An antibody Fv against a bacterial DnaA N-terminal domain-containing protein

Our target is a bacterial DnaA N-terminal domain-containing protein, or possibly one domain of it: MSESITLNLPYDLADSEWAKVTAVYESMGDWVPGQAVACWFGPLDSSNFVAASVEPSGLLLEGNVDPLLFRGWVTKLCAKLTLALGREVYDAEV

We start from this antibody Fv: VH: EVQLVQSGAEVKKPGSSVKVSCKASGGTFRDSAISWVRQAPGQGLEWMGVIVPYNDKTNYAQKFQGRVTITADESTSTAYMELSSLRSEDTAVYYCARALAYVSPFHLIYWGQGTLVTVSS VL: NFMLTQPHSVSESPGKTVTISCTRSSGSIGRYWVQWYQQRPGSAPTTVIYENNKRPSGVPDRFSGSIDSSSNSASLTISGLKTEDEADYYCQSYEVSAKVVVFGGGTKLTVL

A model of the two together, with the target as the first chain:
Amino acid sequence: MSESITLNLPYDLADSEWAKVTAVYESMGDWVPGQAVACWFGPLDSSNFVAASVEPSGLLLEGNVDPLLFRGWVTKLCAKLTLALGREVYDAEV
Amino acid sequence: EVQLVQSGAEVKKPGSSVKVSCKASGGTFRDSAISWVRQAPGQGLEWMGVIVPYNDKTNYAQKFQGRVTITADESTSTAYMELSSLRSEDTAVYYCARALAYVSPFHLIYWGQGTLVTVSS
Amino acid sequence: NFMLTQPHSVSESPGKTVTISCTRSSGSIGRYWVQWYQQRPGSAPTTVIYENNKRPSGVPDRFSGSIDSSSNSASLTISGLKTEDEADYYCQSYEVSAKVVVFGGGTKLTVL
Repeated sequence: MSESITLNLPYDLADSEWAKVTAVYESMGDWVPGQAVACWFGPLDSSNFVAASVEPSGLLLEGNVDPLLFRGWVTKLCAKLTLALGREVYDAEV
Repeated sequence: EVQLVQSGAEVKKPGSSVKVSCKASGGTFRDSAISWVRQAPGQGLEWMGVIVPYNDKTNYAQKFQGRVTITADESTSTAYMELSSLRSEDTAVYYCARALAYVSPFHLIYWGQGTLVTVSS
Repeated sequence: NFMLTQPHSVSESPGKTVTISCTRSSGSIGRYWVQWYQQRPGSAPTTVIYENNKRPSGVPDRFSGSIDSSSNSASLTISGLKTEDEADYYCQSYEVSAKVVVFGGGTKLTVL
């Protein structure tokens, strides 16, 4: 079950802003510490995972995960990023 | 200035192992990712794997899984690539490459000078 | 996995402009960053374009990169060709979730 969404987070944030993004990542449920890529639910080589990367169109979240779980989890991520950055964060493809 | 200096050329017999080093200077070694890429004579570039030195996490290309081991020593700012069970097809120049930003370890920006490994009987 | 396809060779005269294409076989070229490397004979690769269209310090502005979503390709454009531009050129992209880094097959540029 491949899931994907791109959030409207620009790739060129200041280092202080990236620190806030990283803190939000670690605060989300099922954070997988110590990975080369930010991951939740499991590492990249697992049957269930979500990975985050900074890509041309924004913050890409992709993975193999239940669609309802993914939708709820992304909603929570957007809310936390919005609060941390002081700017509205949402699906860049609205 | 970011620089990557690799160990010298090696000649190996089939079935043996080789370990190539890559010493990084400049920038923050802990916060970057180091990839290994090889190039057989007359061929293109082939990615082998990556390590993040901060937490020693690795990801290997499927082709090399089980034969390649990538390690890092933060105290010496040095990454290592070990390839086991060598075959003649493993004759290549092996490069280390350093990523630009920790949030995307697959941005291969800075390159070492390369290490020729020749596998012959 | 996906492939990045480049022409095997291109040639053009000094002072002219050449464009080297890099076509992605599956998934959108625009989803992940594209890098371009120059490799002169006997030398290590060096980066001439990163993040689709940015130049590292020391790379002249006659090197440029672009993305074309309709053809699912990236392009390296070199204007004002000089004889020292004669080299092999590789594109590179990736897919994070698949843990895949892919190089194009390379393009030999000859400056006649």

Numbering is sequential along each chain. Antibody residues are labeled VH or VL, and unlabeled residues are the target's. The site spans a helix bearing D15, W18 and T22, a loop from G34 to A38, and strands carrying the acidic E55 and E62, with Y11 and P56 nearby. All structures and binding effects here are computed, and none has been tested experimentally.

We begin with VL W33→L. This framework tryptophan rests against Y11, E55 and P56 and hydrogen-bonds to the V54 backbone. Relative to the start, our current lead, predicted binding deteriorates. The mutant cannot be placed reliably, but leucine plausibly covers this patch less well than a flat ring.

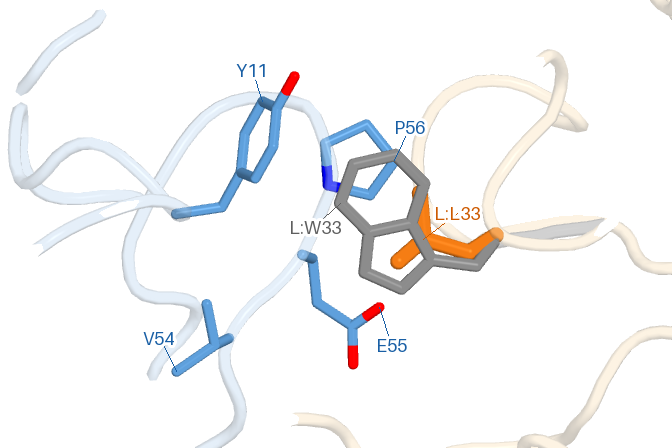
VL W33→L is overlaid on the earlier pose, with the old side chain gray, the new one orange, and target Y11, V54, E55 and P56 blue. Each close-up shows one of several predicted models, with close polar atoms joined by dashes; the text follows the consensus of the predictions, so the two can differ.

VL W33→Y replaces the same tryptophan with another aromatic residue. Computationally, this mutant binds less well than the lead. Its pose is also uncertain, so we can only infer that a ring alone is not enough in this background.

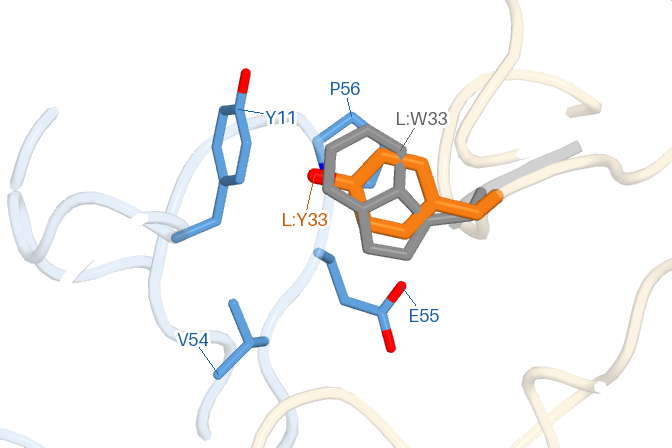
VL W33→Y is shown with target Y11, V54, E55 and P56.

Next come VL R31→L, Y32→T and K99→L. The arginine hydrogen-bonds to S4 and touches L60, the tyrosine hydrogen-bonds to E62 and touches E55 and L60, and the lysine meets L44. The combination seems to hurt predicted binding. There is no dependable structure, though removing hydrogen-bond donors near the acidic strands may contribute.

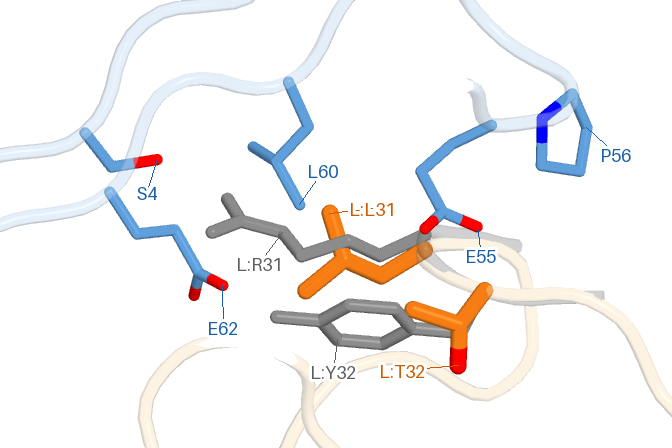
VL R31→L and Y32→T are shown with target S4, E55, L60 and E62.

VL Y32→P, E51→D and Y94→W change that tyrosine again, a glutamate that grazes Y11, and a tyrosine hydrogen-bonded to E55. What this mutant does to predicted binding is reduce it. Its pose is unresolved, but both hydroxyls that served the target's glutamates are gone, and proline may distort the loop.

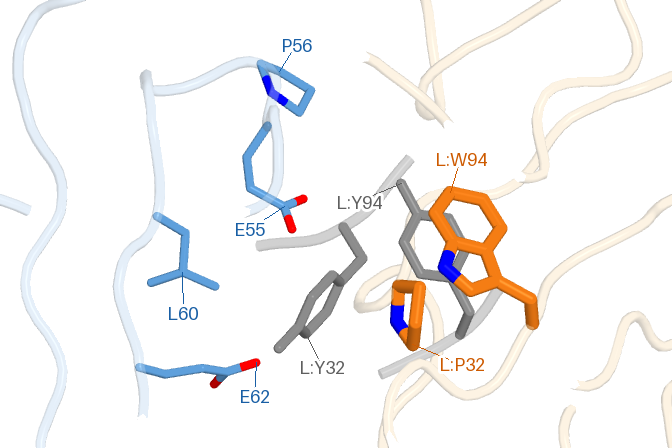
VL Y32→P and Y94→W are shown with target E55, P56, L60 and E62.

Now take VL K99→V alone, at the CDR-L3 lysine lying against L44. Predicted binding improves greatly, and this becomes the current lead. Valine keeps the L44 contact, while VH P105 gains one with A36. A compact, uncharged side chain probably suits a leucine neighbor, although the contacts hardly explain so large a gain.

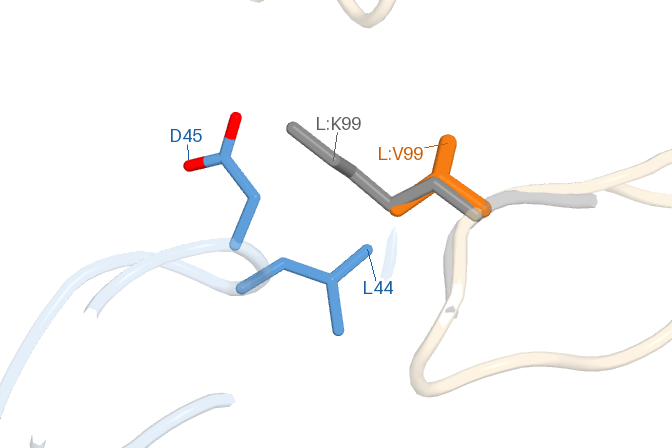
VL K99→V is shown with target L44 and D45.

On that background we have VH N55→S with VL R31→V and V99→M. The asparagine hydrogen-bonds to the G34 backbone, the arginine contacts S4 and L60 and now pairs with E62, and the valine touches L44. Computationally, this mutant binds far less well than the lead. Serine and methionine preserve their predecessors' contacts, but VL V31 only skims the surface, making the lost arginine the likeliest culprit.

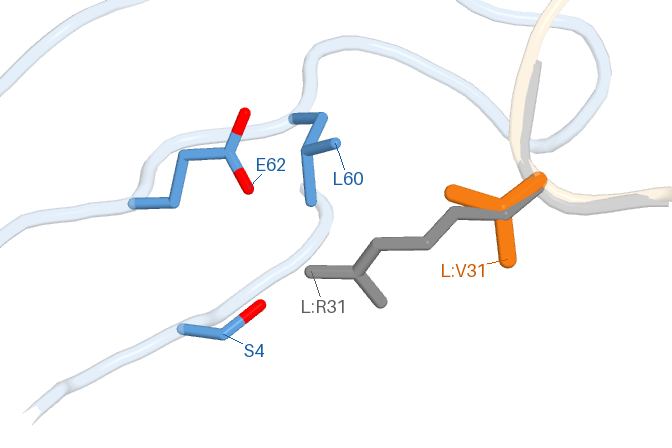
VL R31→V is shown with target S4, L60 and E62.

Consider VL Y32→R, W33→F and S97→L. The tyrosine contacts E55, L60 and E62, the tryptophan covers the Y11 patch, and the serine lies against F49 and E62. These mutations seem to help predicted binding, and all are carried forward. Arginine forms salt bridges with E55 and E62 and a hydrogen bond to S53. Phenylalanine covers the patch without the backbone hydrogen bond, and leucine keeps serine's neighbors. Charge pairing may outweigh the losses, which include the contacts of VL R31 with S4 and L60, but no mutation is isolated here.

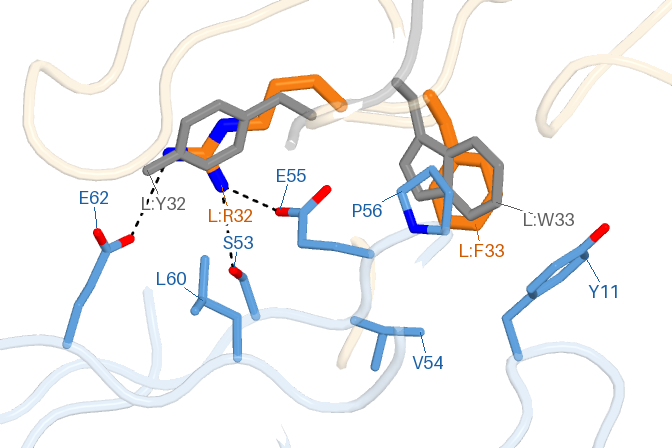
VL Y32→R and W33→F are shown with target Y11, S53, V54, E55 and E62.

The next mutant combines VH N55→R and L100→Y with VL R31→K. The asparagine touches G34, the leucine has no stable partner, and the VL arginine pairs with E62. The effect on predicted binding is to improve it, giving us a new lead. VH R55 lies along Q35, V37 and A38 and hydrogen-bonds to the V37 backbone, VH Y100 bonds to the D15 backbone, and VL K31 retains the salt bridge. Either new backbone anchor could explain the gain, perhaps helped by VH Y54 now meeting T22.

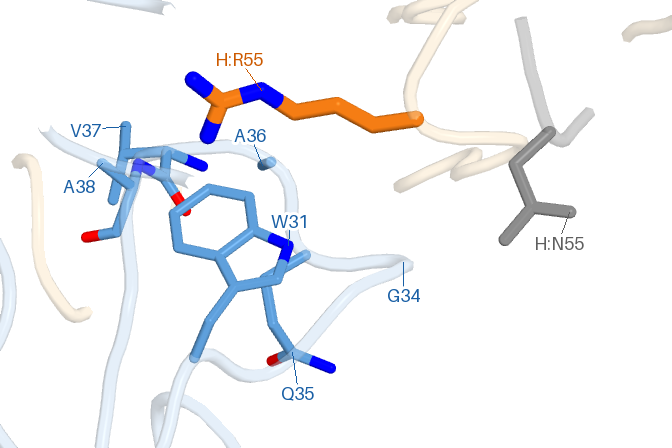
VH N55→R is shown with target Q35, A36, V37 and A38, with the old binder overlaid on the new pose.

VH V52→Y enlarges a CDR-H2 residue that only brushes A36. Relative to the current lead, predicted binding deteriorates. Tyrosine does settle against A36, but VH Y54 loses T22, VH K57 loses A36, and VH Y100 loses its hydrogen bond. The extra bulk probably displaces its neighbors.

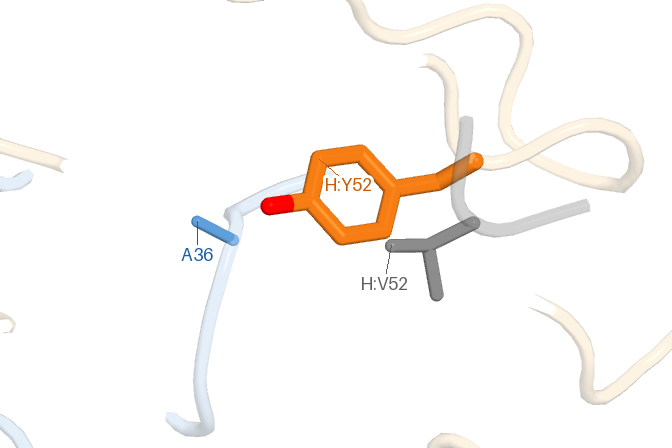
VH V52→Y is shown with target A36.

With VH Y54→N, Y102→W and H107→Y, we change a tyrosine on T22, another spanning W18, A19 and T22, and a histidine just reaching V54. Computationally, this mutant compares unfavorably with the lead. Asparagine makes no lasting contact, tryptophan keeps only T22, and the new tyrosine remains marginal. VH Y100 also leaves D15, suggesting a looser hold on the helix.

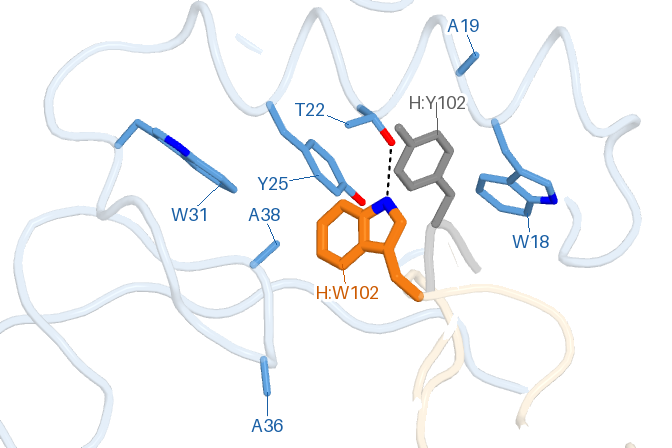
VH Y102→W is shown with target W18, A19, T22 and nearby residues.

Then we have VH Y54→R and K57→A with VL E95→D. The tyrosine touches T22, the lysine runs along G34, Q35 and A36, and the glutamate has no consistent contact. The combination seems not to matter for predicted binding, so the lead stays. Arginine keeps T22 and adds a salt bridge to E26, alanine gives up G34, and aspartate stays disengaged. The new bridge may offset losses that include the hydrogen bond to D15.

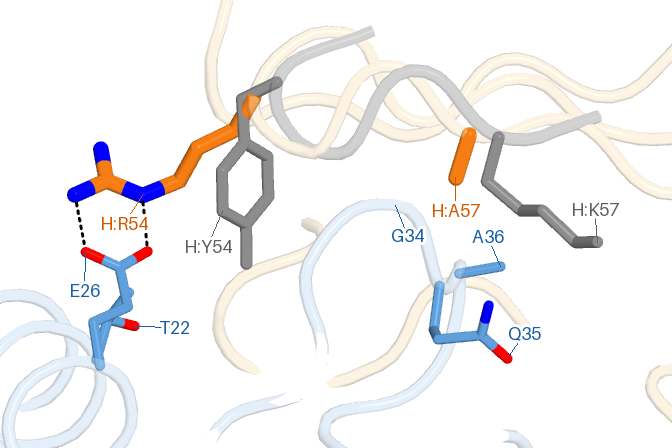
VH K57→A and Y54→R are shown with target T22, E26, G34, Q35 and A36.

VH Y54→W and R55→N with VL Y94→F alter the residues holding T22, the V37 backbone and E55, respectively. What this does to predicted binding is weaken it. Tryptophan leaves T22, asparagine bonds to the G34 backbone instead, and phenylalanine, lacking a hydroxyl, scarcely reaches E55. Any of these changes could be responsible.

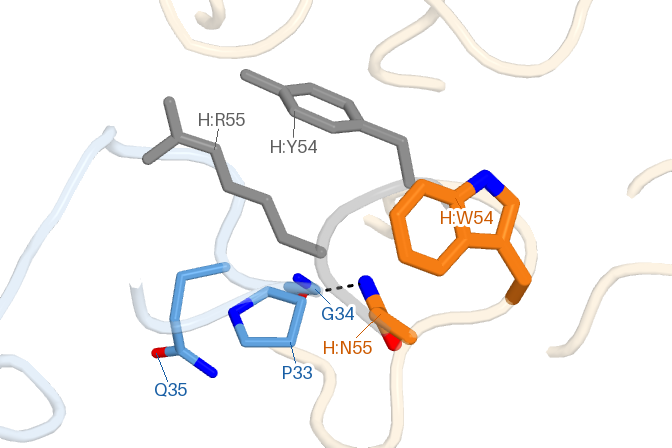
VH R55→N and Y54→W are shown with target P33, G34 and Q35, with the old binder overlaid on the new pose.

VL F33→R, Y94→R and L97→M replace the ring on the Y11 patch, the tyrosine bonded to E55, and the leucine against F49 and E62. Predicted binding deteriorates sharply, and no trustworthy pose emerges. Positive charge, even beside a glutamate, may be a poor substitute for aromatic packing.

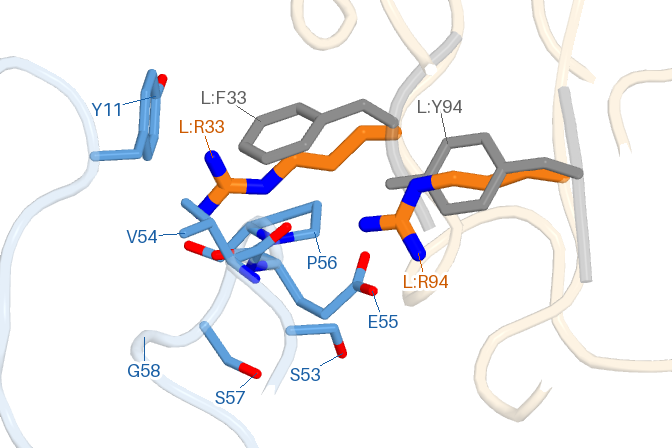
VL F33→R and Y94→R are overlaid on the earlier pose, near target Y11, S53, V54, E55 and P56.

Now consider VH F106→W with VL G30→E and F33→Q. The VH phenylalanine touches V37, the glycine grazes P56, and the VL phenylalanine covers Y11 and V54 through P56. Computationally, this mutant binds much less well than the lead. Without a reliable pose the cause is open, but once again a loss accompanies removal of the ring at VL 33.

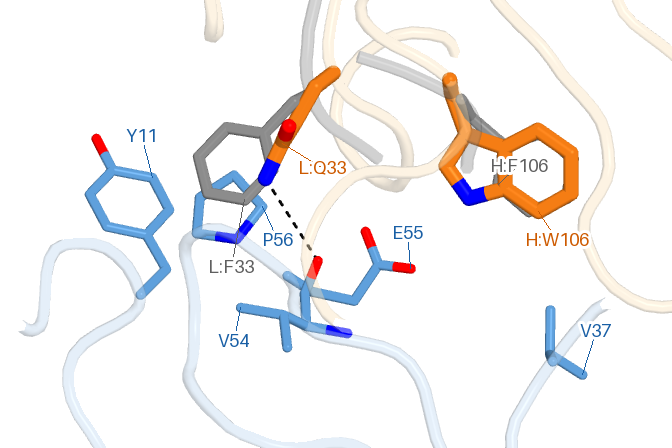
VL F33→Q and VH F106→W are shown with target Y11, V37, V54, E55 and P56.

VH Y102→K with VL F33→Y and N52→G changes the tyrosine on W18, A19 and T22, that same VL ring, and an asparagine at the edge of P56. These seem to make little difference to predicted binding and are not kept. Lysine holds only T22, tyrosine keeps V54 through P56 but loses Y11, and glycine has no regular partner. VL L97 picks up D45, though the contacts do not clearly explain this tolerance.

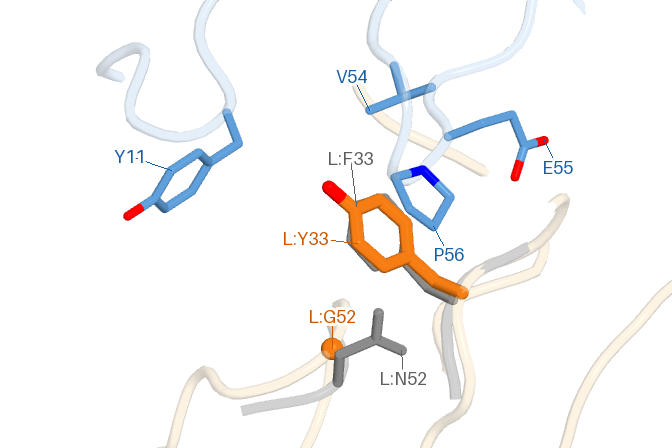
VL F33→Y and N52→G are shown with target Y11, V54, E55 and P56.

The best design overall carries VH N55→R and L100→Y with VL R31→K, Y32→R, W33→F, S97→L and K99→V. Its interface is modeled with confidence, and it is predicted to bind far better than the start.

Here is its sequence: VH: EVQLVQSGAEVKKPGSSVKVSCKASGGTFRDSAISWVRQAPGQGLEWMGVIVPYRDKTNYAQKFQGRVTITADESTSTAYMELSSLRSEDTAVYYCARAYAYVSPFHLIYWGQGTLVTVSS VL: NFMLTQPHSVSESPGKTVTISCTRSSGSIGKRFVQWYQQRPGSAPTTVIYENNKRPSGVPDRFSGSIDSSSNSASLTISGLKTEDEADYYCQSYEVLAVVVVFGGGTKLTVL

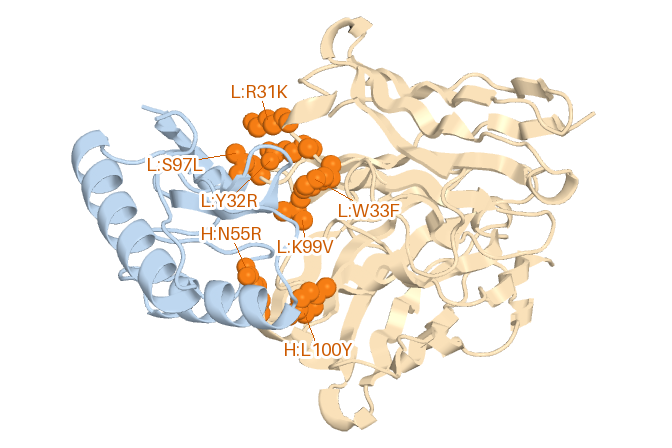
The final complex shows the target in pale blue and the binder in pale orange, with side chains that differ from the start as orange spheres.

So what does this target want? On VL, the predictions favor positive side chains at 31 and 32 facing the acidic strands, a tyrosine at 94 bonding to E55, and an aromatic ring at 33, with the choice of ring apparently depending on its neighbors. They also favor nonpolar residues at VL 97 and 99, and valine at 99 is the only gain traced to a single mutation. On VH, they favor arginine at 55 and tyrosine at 100 reaching the target's backbone, with residues at 54 and 102 that lie against the helix, whether tyrosines or long basic side chains. They argue against a nonaromatic residue at VL 33, a nonpolar one at VL 31, and a bulky ring at VH 52, where a closer local contact comes with losses elsewhere.